Nanobody edits against a Serratia DUF4265 domain-containing protein

The starting design is a nanobody (VHH): EVQVVESGGGLVQPGGSLRLSCAASGFTGSFADMYVAWYRQAPGNQHERVAIIDDRDRTGYRDSVKGRFTISRDNAKNTGYLQMNSLKSEDTAVYYCATYVYEIGGGPGVTAYWGQGTQVTVSS

Its target is a DUF4265 domain-containing protein from Serratia: MNGSNKFINVATEGAAIKQSPFWIMLAREGETTDGRYISAELLIGLAKSYSPGLYCALVRKSHFHLLPMHSIGEIISAKTEICDDAVCLYVLIQPNDKWFSALVELELEAVPVFPALEFMESMAIIGAPYITGMALTTEPVVKDLEPLNKYMVKA

Folding the sequences together gives this model.
């Protein structure tokens, strides 16, 4: 299984710049910092169920930014990987044109920003758990996430 | 109904080896798309996962067994394996195989199906 591609390509010759998609870890099997537990079954199921053609999960600045115009990107793929002894959920993020400005605004607060998984326990059309979105947080409950700040593209 | 049957347990001296087998049947779809894991439970303890293999044959191990245990699979036989070498008394437990099967419709998406377990005893 190939790992995530962390390099961001930037077109330099007169074209509108759109960041290349990149993989990030969105969740890890195990106990969260608030005492809940994330199972391997859940993460494997989320990755196997996810299809952006069925429902395209959006990236938002917070859980409360529910409208499409508030999105800063979308999840275009999902997979699981084994990290040491744990099942980890990875998602392929396609930033949109608001990604850079949103992360610059958050970085001005001088704190790292992390992904936060949003999912439904049972999405009616498939009758199974489904990734519905990703929010940004400064207080992640999932352990070992990487900060998103390194995926900023500068003009 | 999905069935999982473990075999290959037994009594062995410290330093010895055993190979456990995990035969799956009754599923829809392909065994190659499943994850397989081995768990163990000693009396008085919670069960713990010792090894896992995904649908691309990548593997993970608990630190206490890394280097001594090897998980593998034979998709043509719908069978997972756990090769256990350099066995120690603390490896004594009932060993369970779990298969992670993706199912849509009214459930959790992925269901783990468990066998009844096979006893491994490491004793001088």
């Amino acid at each position: 299984m190939n790992g995530s591609n962390k390099f961001i390509n930037v077109a330099t010759e007169g074209a509108a710049i759109k960041q290349s998609p990149f993989w990030i870890m969105l969740a890890r099997e195990g106990e969260t910092t608030d005492g809940r537990y994330i199972s391997a079954e859940l993460l494997i199921g989320l990755a196997k169920s996810y299809s952006p053609g069925l429902y395209c999960a959006l990236v938002r600045k917070s859980h409360f930014h529910l409208l499409p115009m508030h999105s800063i990107g979308e999840i275009i793929s999902a997979k699981t990987e084994i990290c040491d002894d744990a099942v980890c959920l990875y998602v392929l993020i396609q930033p949109n044109d608001k990604w850079f400005s949103a992360l610059v605004e958050l970085e001005l607060e001088a704190v790292p920003v992390f992904p936060a998984l949003e999912f439904m326990e049972s999405m009616a059309i498939i009758g199974a758990p489904y990734i519905t979105g990703m929010a940004l947080t400064t207080e992640p409950v999932v352990k070992d996430l990487e900060p998103l700040n390194k995926y900023m593209v500068k003009a | 109904e999905v069935q999982v049957v473990e075999s290959g347990g037994g009594l062995v001296q410290p330093g010895g080896s055993l190979r456990l087998s995990c035969a799956a049947s009754g599923f829809t779809g392909s065994f190659a798309d499943m994850y397989v894991a081995w768990y163990r439970q000693a009396p008085g303890n919670q069960h713990e996962r010792v090894a896992i293999i995904d649908d691309r044959d990548r593997t993970g191990y608990r630190d206490s067994v890394k280097g001594r245990f090897t998980i593998s699979r034979d998709n043509a036989k719908n069978t997972g394996y756990l090769q256990m070498n350099s066995l120690k008394s603390e490896d004594t437990a009932v060993y369970y195989c779990a298969t992670y099967v993706y199912e849509i419709g009214g459930g959790p998406g992925v269901t783990a199906y468990w066998g009844q377990g096979t006893q491994v005893t490491v004793s001088s």

All structures and outcomes here are computed predictions, untested by experiment. Residues are numbered sequentially along each chain, not by an antibody scheme.

The binder's CDR3 loop lays Tyr100, Tyr102, Val110 and Ala112 against a target helix spanning Ala40 to Ser49, while its glycines 105 to 107 form backbone hydrogen bonds with a target loop. In CDR1, Tyr35 bridges the helix and a neighbouring strand. CDR2 covers target Ile82 and forms salt bridges with target Lys48 and Glu81, and framework Arg49 pairs with target Glu29. This design is the first running best, and every edit is to the binder.

1. What happens with aspartate in place of Arg56 and phenylalanine in place of Tyr102? Result: Predicted affinity decreases sharply. Arg56, in CDR2, has no stable contact in the starting design, while Tyr102 rests on target Gly45, Lys48 and Ser49. The edits reverse a charge and remove a hydroxyl, but the variant cannot be placed reliably, so contacts do not reveal which matters.

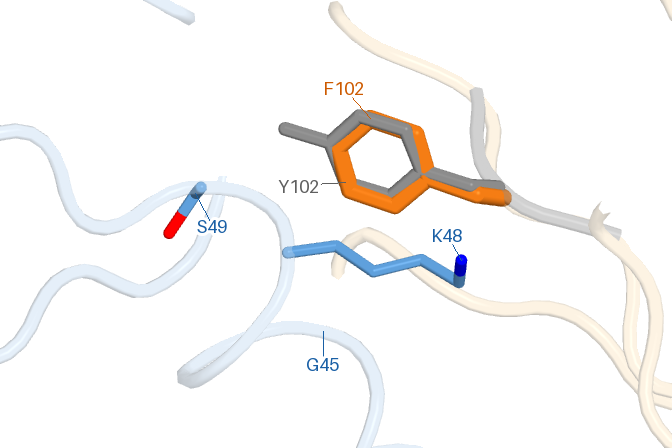
Phenylalanine in place of Tyr102 near target Gly45, Lys48 and Ser49, with the old side chain gray, the new one orange and target residues blue. Throughout, dashed lines are the polar contacts of just the one model drawn; the discussion ignores those that don't recur across predictions.

2. How does the design fare with phenylalanine in place of Tyr35 and asparagine in place of Gly105? Result: It outperforms the start in silico and becomes the running best, with both edits carried forward. Phe35 keeps the packing against target Ile44 but loses the hydrogen bond to target Thr80. Asn105 only grazes target Ile126, where glycine makes a backbone hydrogen bond, and binder Arg56 now sits near the like-charged target Lys79. These changes do not explain the gain.

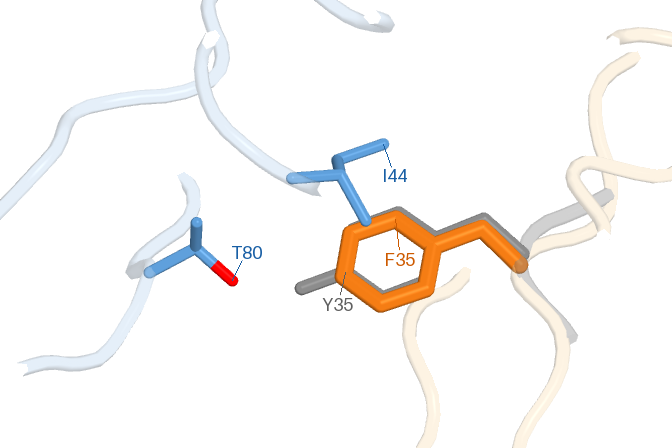
Phenylalanine in place of Tyr35, beside target Ile44 and Thr80.

3. What follows from phenylalanine in place of Thr59 and methionine in place of Gly109? Result: The pair is predicted to be severely damaging. Thr59, in CDR2, lightly touches target Ile82 and Asp84, and Gly109, in CDR3, brushes target Ala128 and Pro129. No dependable pose emerges, perhaps because one or both sites lack room for a large side chain.

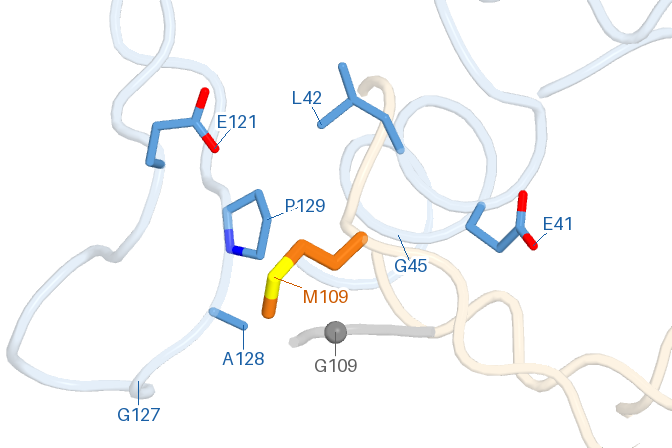
Methionine in place of Gly109, overlaid on the earlier pose near target Gly45, Ala128 and Pro129.

4. What about serine in place of Asp33 and tryptophan in place of Ile104? Result: Computed binding goes down steeply. Asp33, in CDR1, hydrogen-bonds through its backbone to target Lys48, and Ile104, in CDR3, just reaches target Ile126. The variant's placement is uncertain. Losing a negative charge near the lysine or adding a bulky ring could each be responsible.

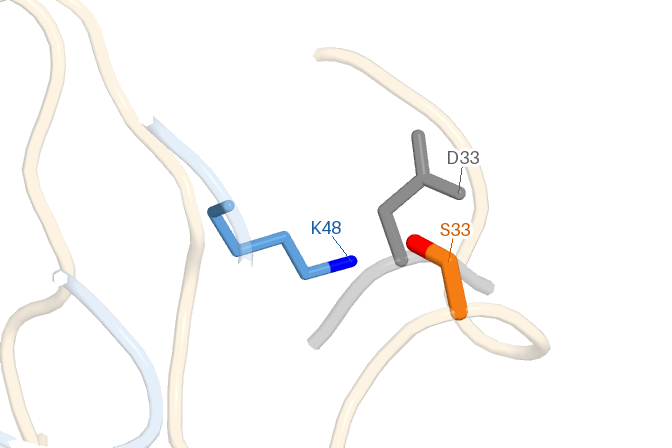
Serine in place of Asp33, beside target Lys48.

5. What is the effect of aspartate in place of Arg58 and leucine in place of Gly106? Result: Predicted affinity decreases. Arg58, in CDR2, forms a salt bridge with target Glu81 and a hydrogen bond to the backbone of target Thr80. The short, negative aspartate loses both and merely skims target Ile82, a plausible cause. Leu106 also gives up glycine's faint contact with target Gly127.

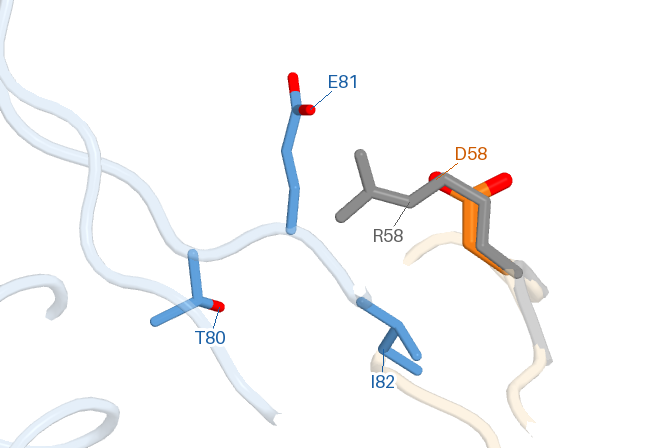
Aspartate in place of Arg58, near target Thr80, Glu81 and Ile82.

6. What comes of tyrosine in place of Phe35 and asparagine in place of Gly60? Result: The variant underperforms badly in silico. Phe35 sits against target Ile44, and Gly60, in CDR2, lies at the edge of target Ile82, Asp84 and Asp85. The variant has no trustworthy pose. Since the start accommodates Tyr35, crowding at position 60 is a reasonable suspicion, though that edit is not isolated.

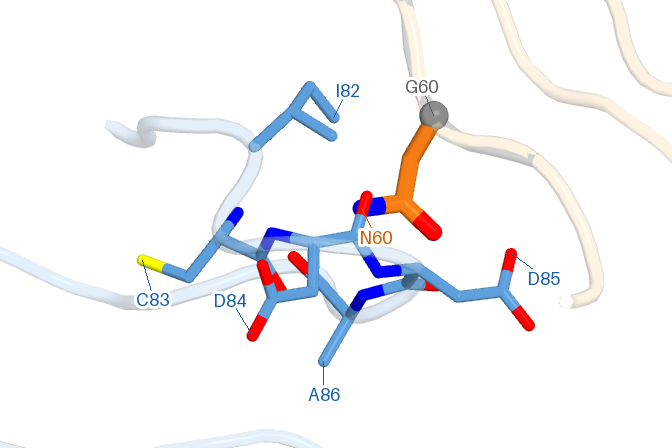
Asparagine in place of Gly60, overlaid on the earlier pose near target Ile82, Asp84 and Asp85.

7. How do lysine in place of Arg58 and isoleucine in place of Val110 compare with the running best? Result: Computed binding goes down by a wide margin. Lys58 keeps the salt bridge to target Glu81 but loses the hydrogen bond to the backbone of target Thr80. Ile110 retains valine's contacts with target Glu41, Ile44 and Gly45 and adds Lys48. Arginine's branched hydrogen-bonding group may be needed, or isoleucine may crowd the helix.

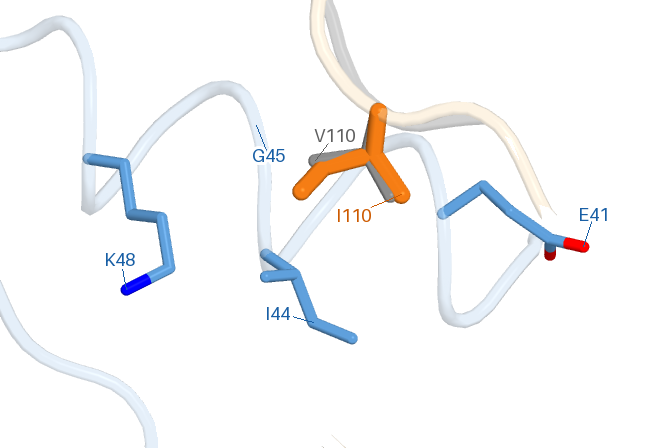
Isoleucine in place of Val110, against target Glu41, Ile44, Gly45 and Lys48.

8. What do aspartate in place of Arg56 and phenylalanine in place of Tyr102 do to the current running best? Result: They are again predicted to be highly damaging. Here Arg56 hydrogen-bonds to the backbone of target Thr80 and pairs with target Glu81, which aspartate would be expected to repel. Tyr102 lies along the target helix beforehand, but the variant's pose is too uncertain to show what phenylalanine does.

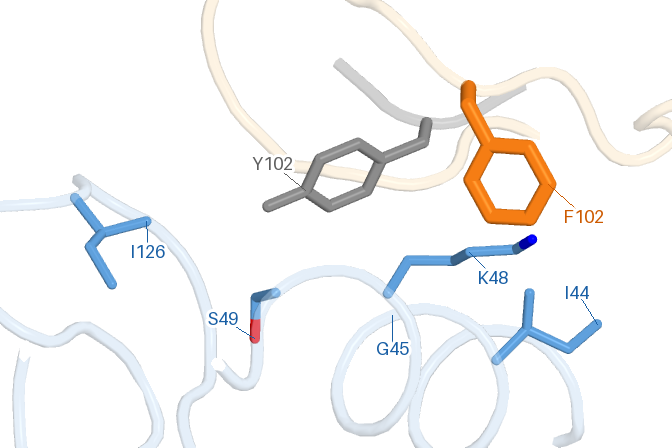
Phenylalanine in place of Tyr102, near target Gly45, Lys48, Ser49 and Ile126.

9. What happens with phenylalanine in place of Tyr100 and glycine in place of Asn105? Result: Predicted affinity decreases greatly. Gly105 regains its backbone hydrogen bond with target Ile126. Phe100 still meets target Glu41 and Ile44 but loses Ala40, and binder Arg56 loses its bond to target Thr80. The tyrosine hydroxyl may help seat the binder, although undoing Asn105 could also contribute.

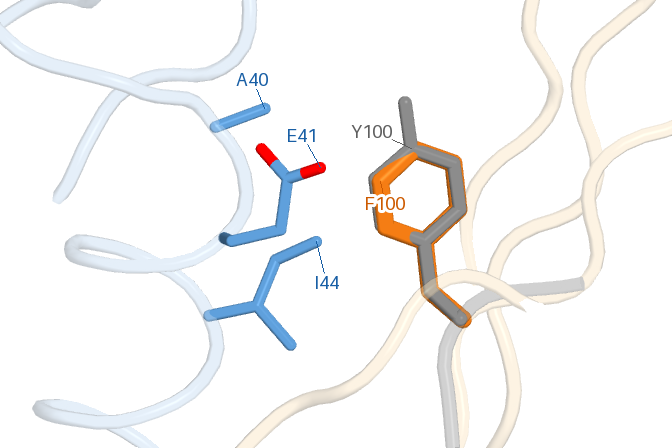
Phenylalanine in place of Tyr100, beside target Ala40, Glu41 and Ile44.

10. How does the design fare with asparagine in place of Arg56 and phenylalanine in place of Tyr100? Result: It strongly underperforms in silico. No convincing arrangement on the target is found. Neutral asparagine cannot reproduce arginine's salt bridge with target Glu81, and the ring facing target Ala40, Glu41 and Ile44 again lacks its hydroxyl. Either loss could matter.

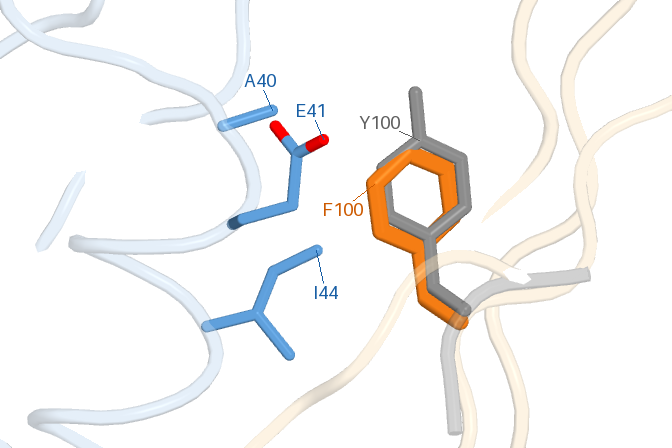
Phenylalanine in place of Tyr100, with target Ala40, Glu41 and Ile44.

11. What about glutamate in place of Arg56 and methionine in place of Pro108? Result: There is a large decrease in predicted affinity. The variant's contacts cannot be read reliably, but glutamate would put a negative charge where arginine pairs with target Glu81. Pro108 only brushes target Ala128 and Pro129, so replacing it might act through the shape of CDR3.

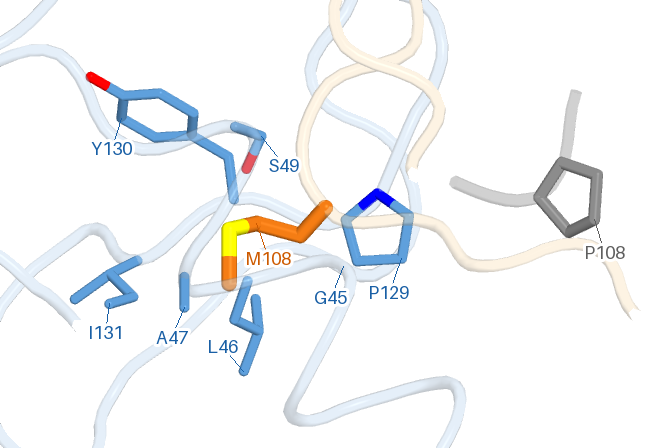
Methionine in place of Pro108, overlaid on the earlier pose near target Ser49, Pro129 and Tyr130.

12. What follows from glutamate in place of Asp33 and leucine in place of Phe35? Result: These CDR1 edits are predicted to be very damaging. Beforehand, the Asp33 backbone bonds to target Lys48 and Phe35 covers target Ile44; afterward, the pose is unresolved. Charge and hydrophobic character are preserved, which suggests that side-chain shape matters at one or both positions.

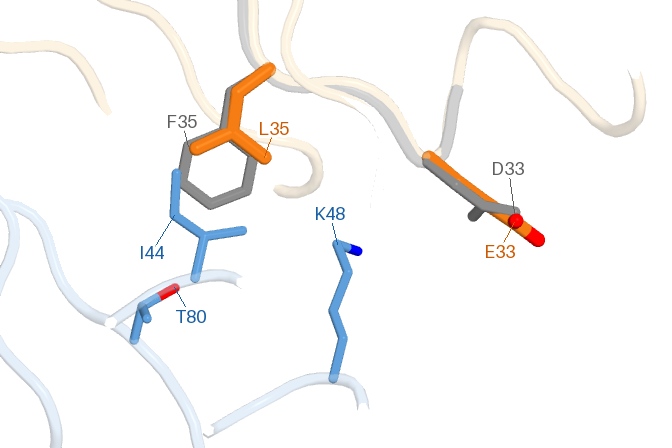
Leucine in place of Phe35 and glutamate in place of Asp33, overlaid on the earlier pose near target Ile44, Lys48 and Thr80.

13. What is the effect of tyrosine in place of Gly60 and phenylalanine in place of Tyr100? Result: Computed binding goes far down. The binder cannot be positioned with confidence. A large ring may not fit where glycine borders target Ile82, Asp84 and Asp85. However, Phe100, facing the target helix, also features in the steep losses of rounds 9 and 10, so the cause stays open.

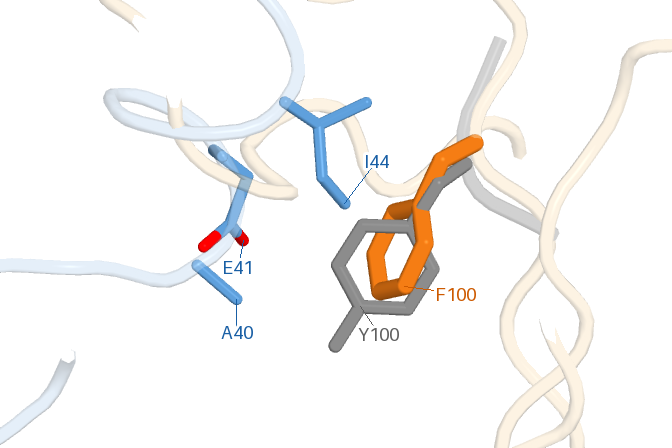
Phenylalanine in place of Tyr100, overlaid on the earlier pose near target Ala40, Glu41 and Ile44.

14. What comes of tyrosine in place of Phe35 and phenylalanine in place of Tyr102? Result: In silico, the variant underperforms by a large margin. Tyr35 keeps contact with target Ile44 and restores the hydrogen bond to target Thr80, while Phe102 covers target Gly45, Lys48 and Ser49 as tyrosine does. The contacts leave the loss unexplained: an added hydrogen bond does not guarantee a better design.

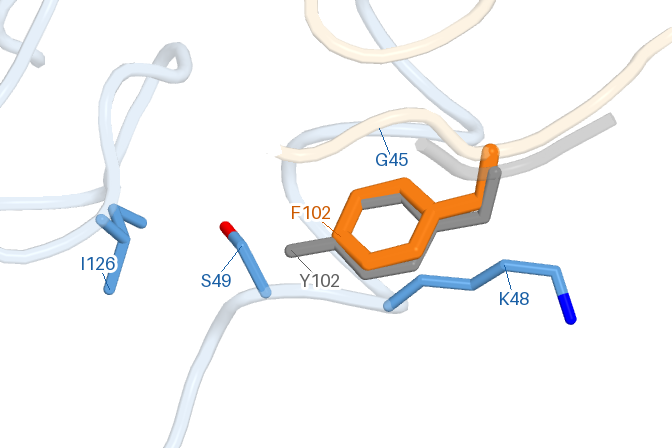
Phenylalanine in place of Tyr102, beside target Gly45, Lys48, Ser49 and Ile126.

15. How do proline in place of Thr59 and glutamate in place of Tyr102 compare with the running best? Result: Predicted affinity decreases steeply. No reliable pose remains. Glutamate removes the aromatic surface lying over target Gly45, Lys48 and Ser49, while proline may distort the CDR2 backbone next to target Ile82 and Asp84.

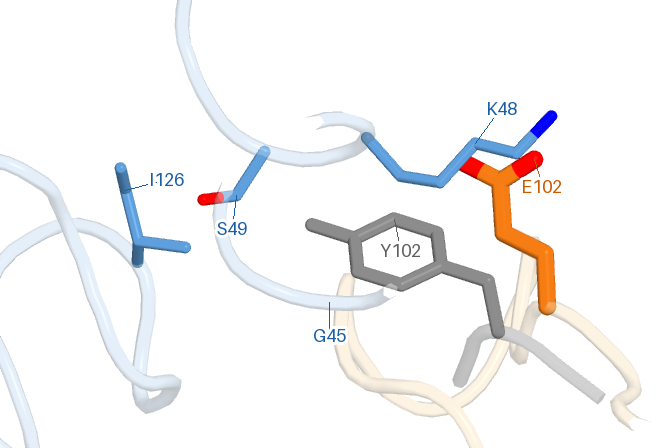
Glutamate in place of Tyr102, near target Gly45, Lys48, Ser49 and Ile126.

16. What happens with threonine in place of Gly106 and lysine in place of Pro108? Result: The pair is predicted to be advantageous, and both edits join the running best. Thr106 turns a glancing contact with target Gly127 into a backbone-to-backbone hydrogen bond. Lys108, like proline, touches the target loop only lightly. Binder Gly107 also gains a backbone bond with target Gly127, and binder Tyr102 a hydrogen bond to target Ser49. Together, the edits may settle CDR3 into a better-fitting shape.

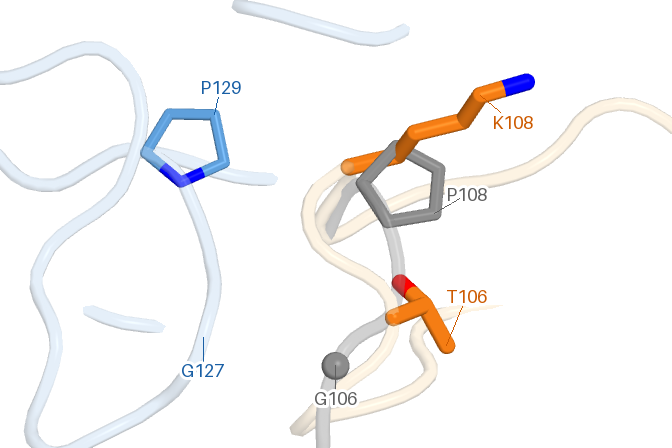
Threonine in place of Gly106 and lysine in place of Pro108, near target Gly127 and Pro129.

17. What about leucine in place of Phe35 and serine in place of Val110? Result: Computed binding goes down sharply. Both original residues press on target Ile44, and Val110 also meets target Glu41 and Gly45. The new pose is uncertain, but losing a ring and swapping valine for a small polar residue probably thins this hydrophobic patch.

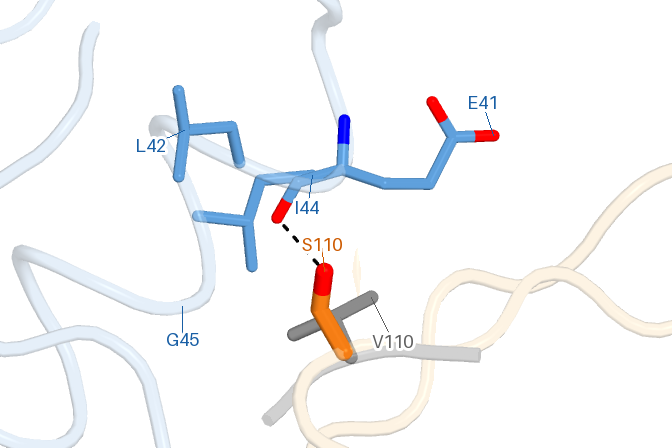
Serine in place of Val110, beside target Glu41, Leu42, Ile44 and Gly45.

18. How does the design fare with phenylalanine in place of Tyr102 and aspartate in place of Gly107? Result: The pair is predicted to be tolerated, about level with the running best, and is not carried forward. Phe102 keeps its helix packing and reaches target Ala128 but loses the hydrogen bond to target Ser49. Asp107 retains the backbone bond with target Gly127 and adds packing and a hydrogen bond with target Ser122, while binder Val110 loses target Gly45. Gains and losses may cancel.

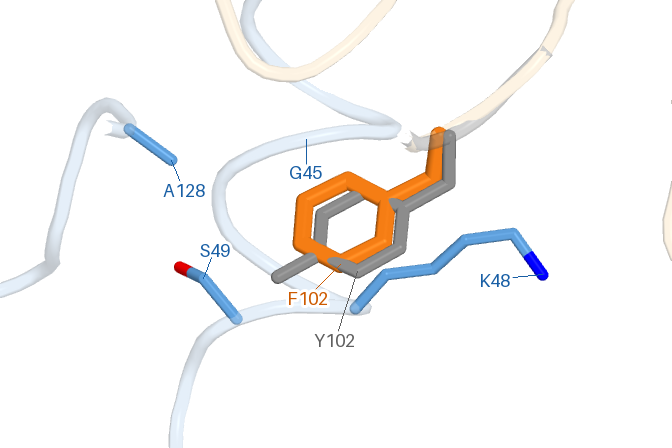
Phenylalanine in place of Tyr102, near target Gly45, Lys48, Ser49 and Ala128.

The best design overall comes from round 16. It carries Phe35, Asn105, Thr106 and Lys108, and far outperforms the start in silico, with a confidently predicted interface.

Its sequence is: EVQVVESGGGLVQPGGSLRLSCAASGFTGSFADMFVAWYRQAPGNQHERVAIIDDRDRTGYRDSVKGRFTISRDNAKNTGYLQMNSLKSEDTAVYYCATYVYEINTGKGVTAYWGQGTQVTVSS

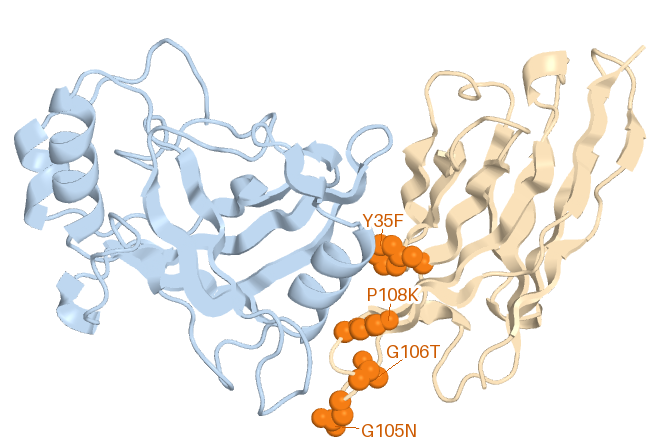
The whole final complex, with the target pale blue, the binder pale orange and side chains that differ from the start as orange spheres.

What does this target want from a binder? Because the edits come in pairs, preferences at single positions are inferences. On the target helix, the predictions favor aromatic and compact hydrophobic side chains: binder Phe35, Tyr100 and Val110 around target Ile44, and binder Tyr102 over target Gly45, Lys48 and Ser49. Phenylalanine at 102 is tolerated in only one of the combinations tried.

Along the target strand, they favor arginines at binder positions 56 and 58, each engaging target Glu81 and the backbone of Thr80. Binder Ile52 and Asp54 cover target Ile82, and binder Arg49 and Asp55 pair with target Glu29 and Lys48 respectively, though no round varies these four. At target Ile126 and Gly127, the favored contacts are backbone hydrogen bonds from binder residues 105 to 107, which need not be glycines.

The predictions argue against replacing either CDR2 arginine, removing the ring at binder position 35 or 102, or dropping the hydroxyl of Tyr100. They also advise caution with added bulk at binder positions 59, 60, 104 and 109, where a light contact need not mean spare room.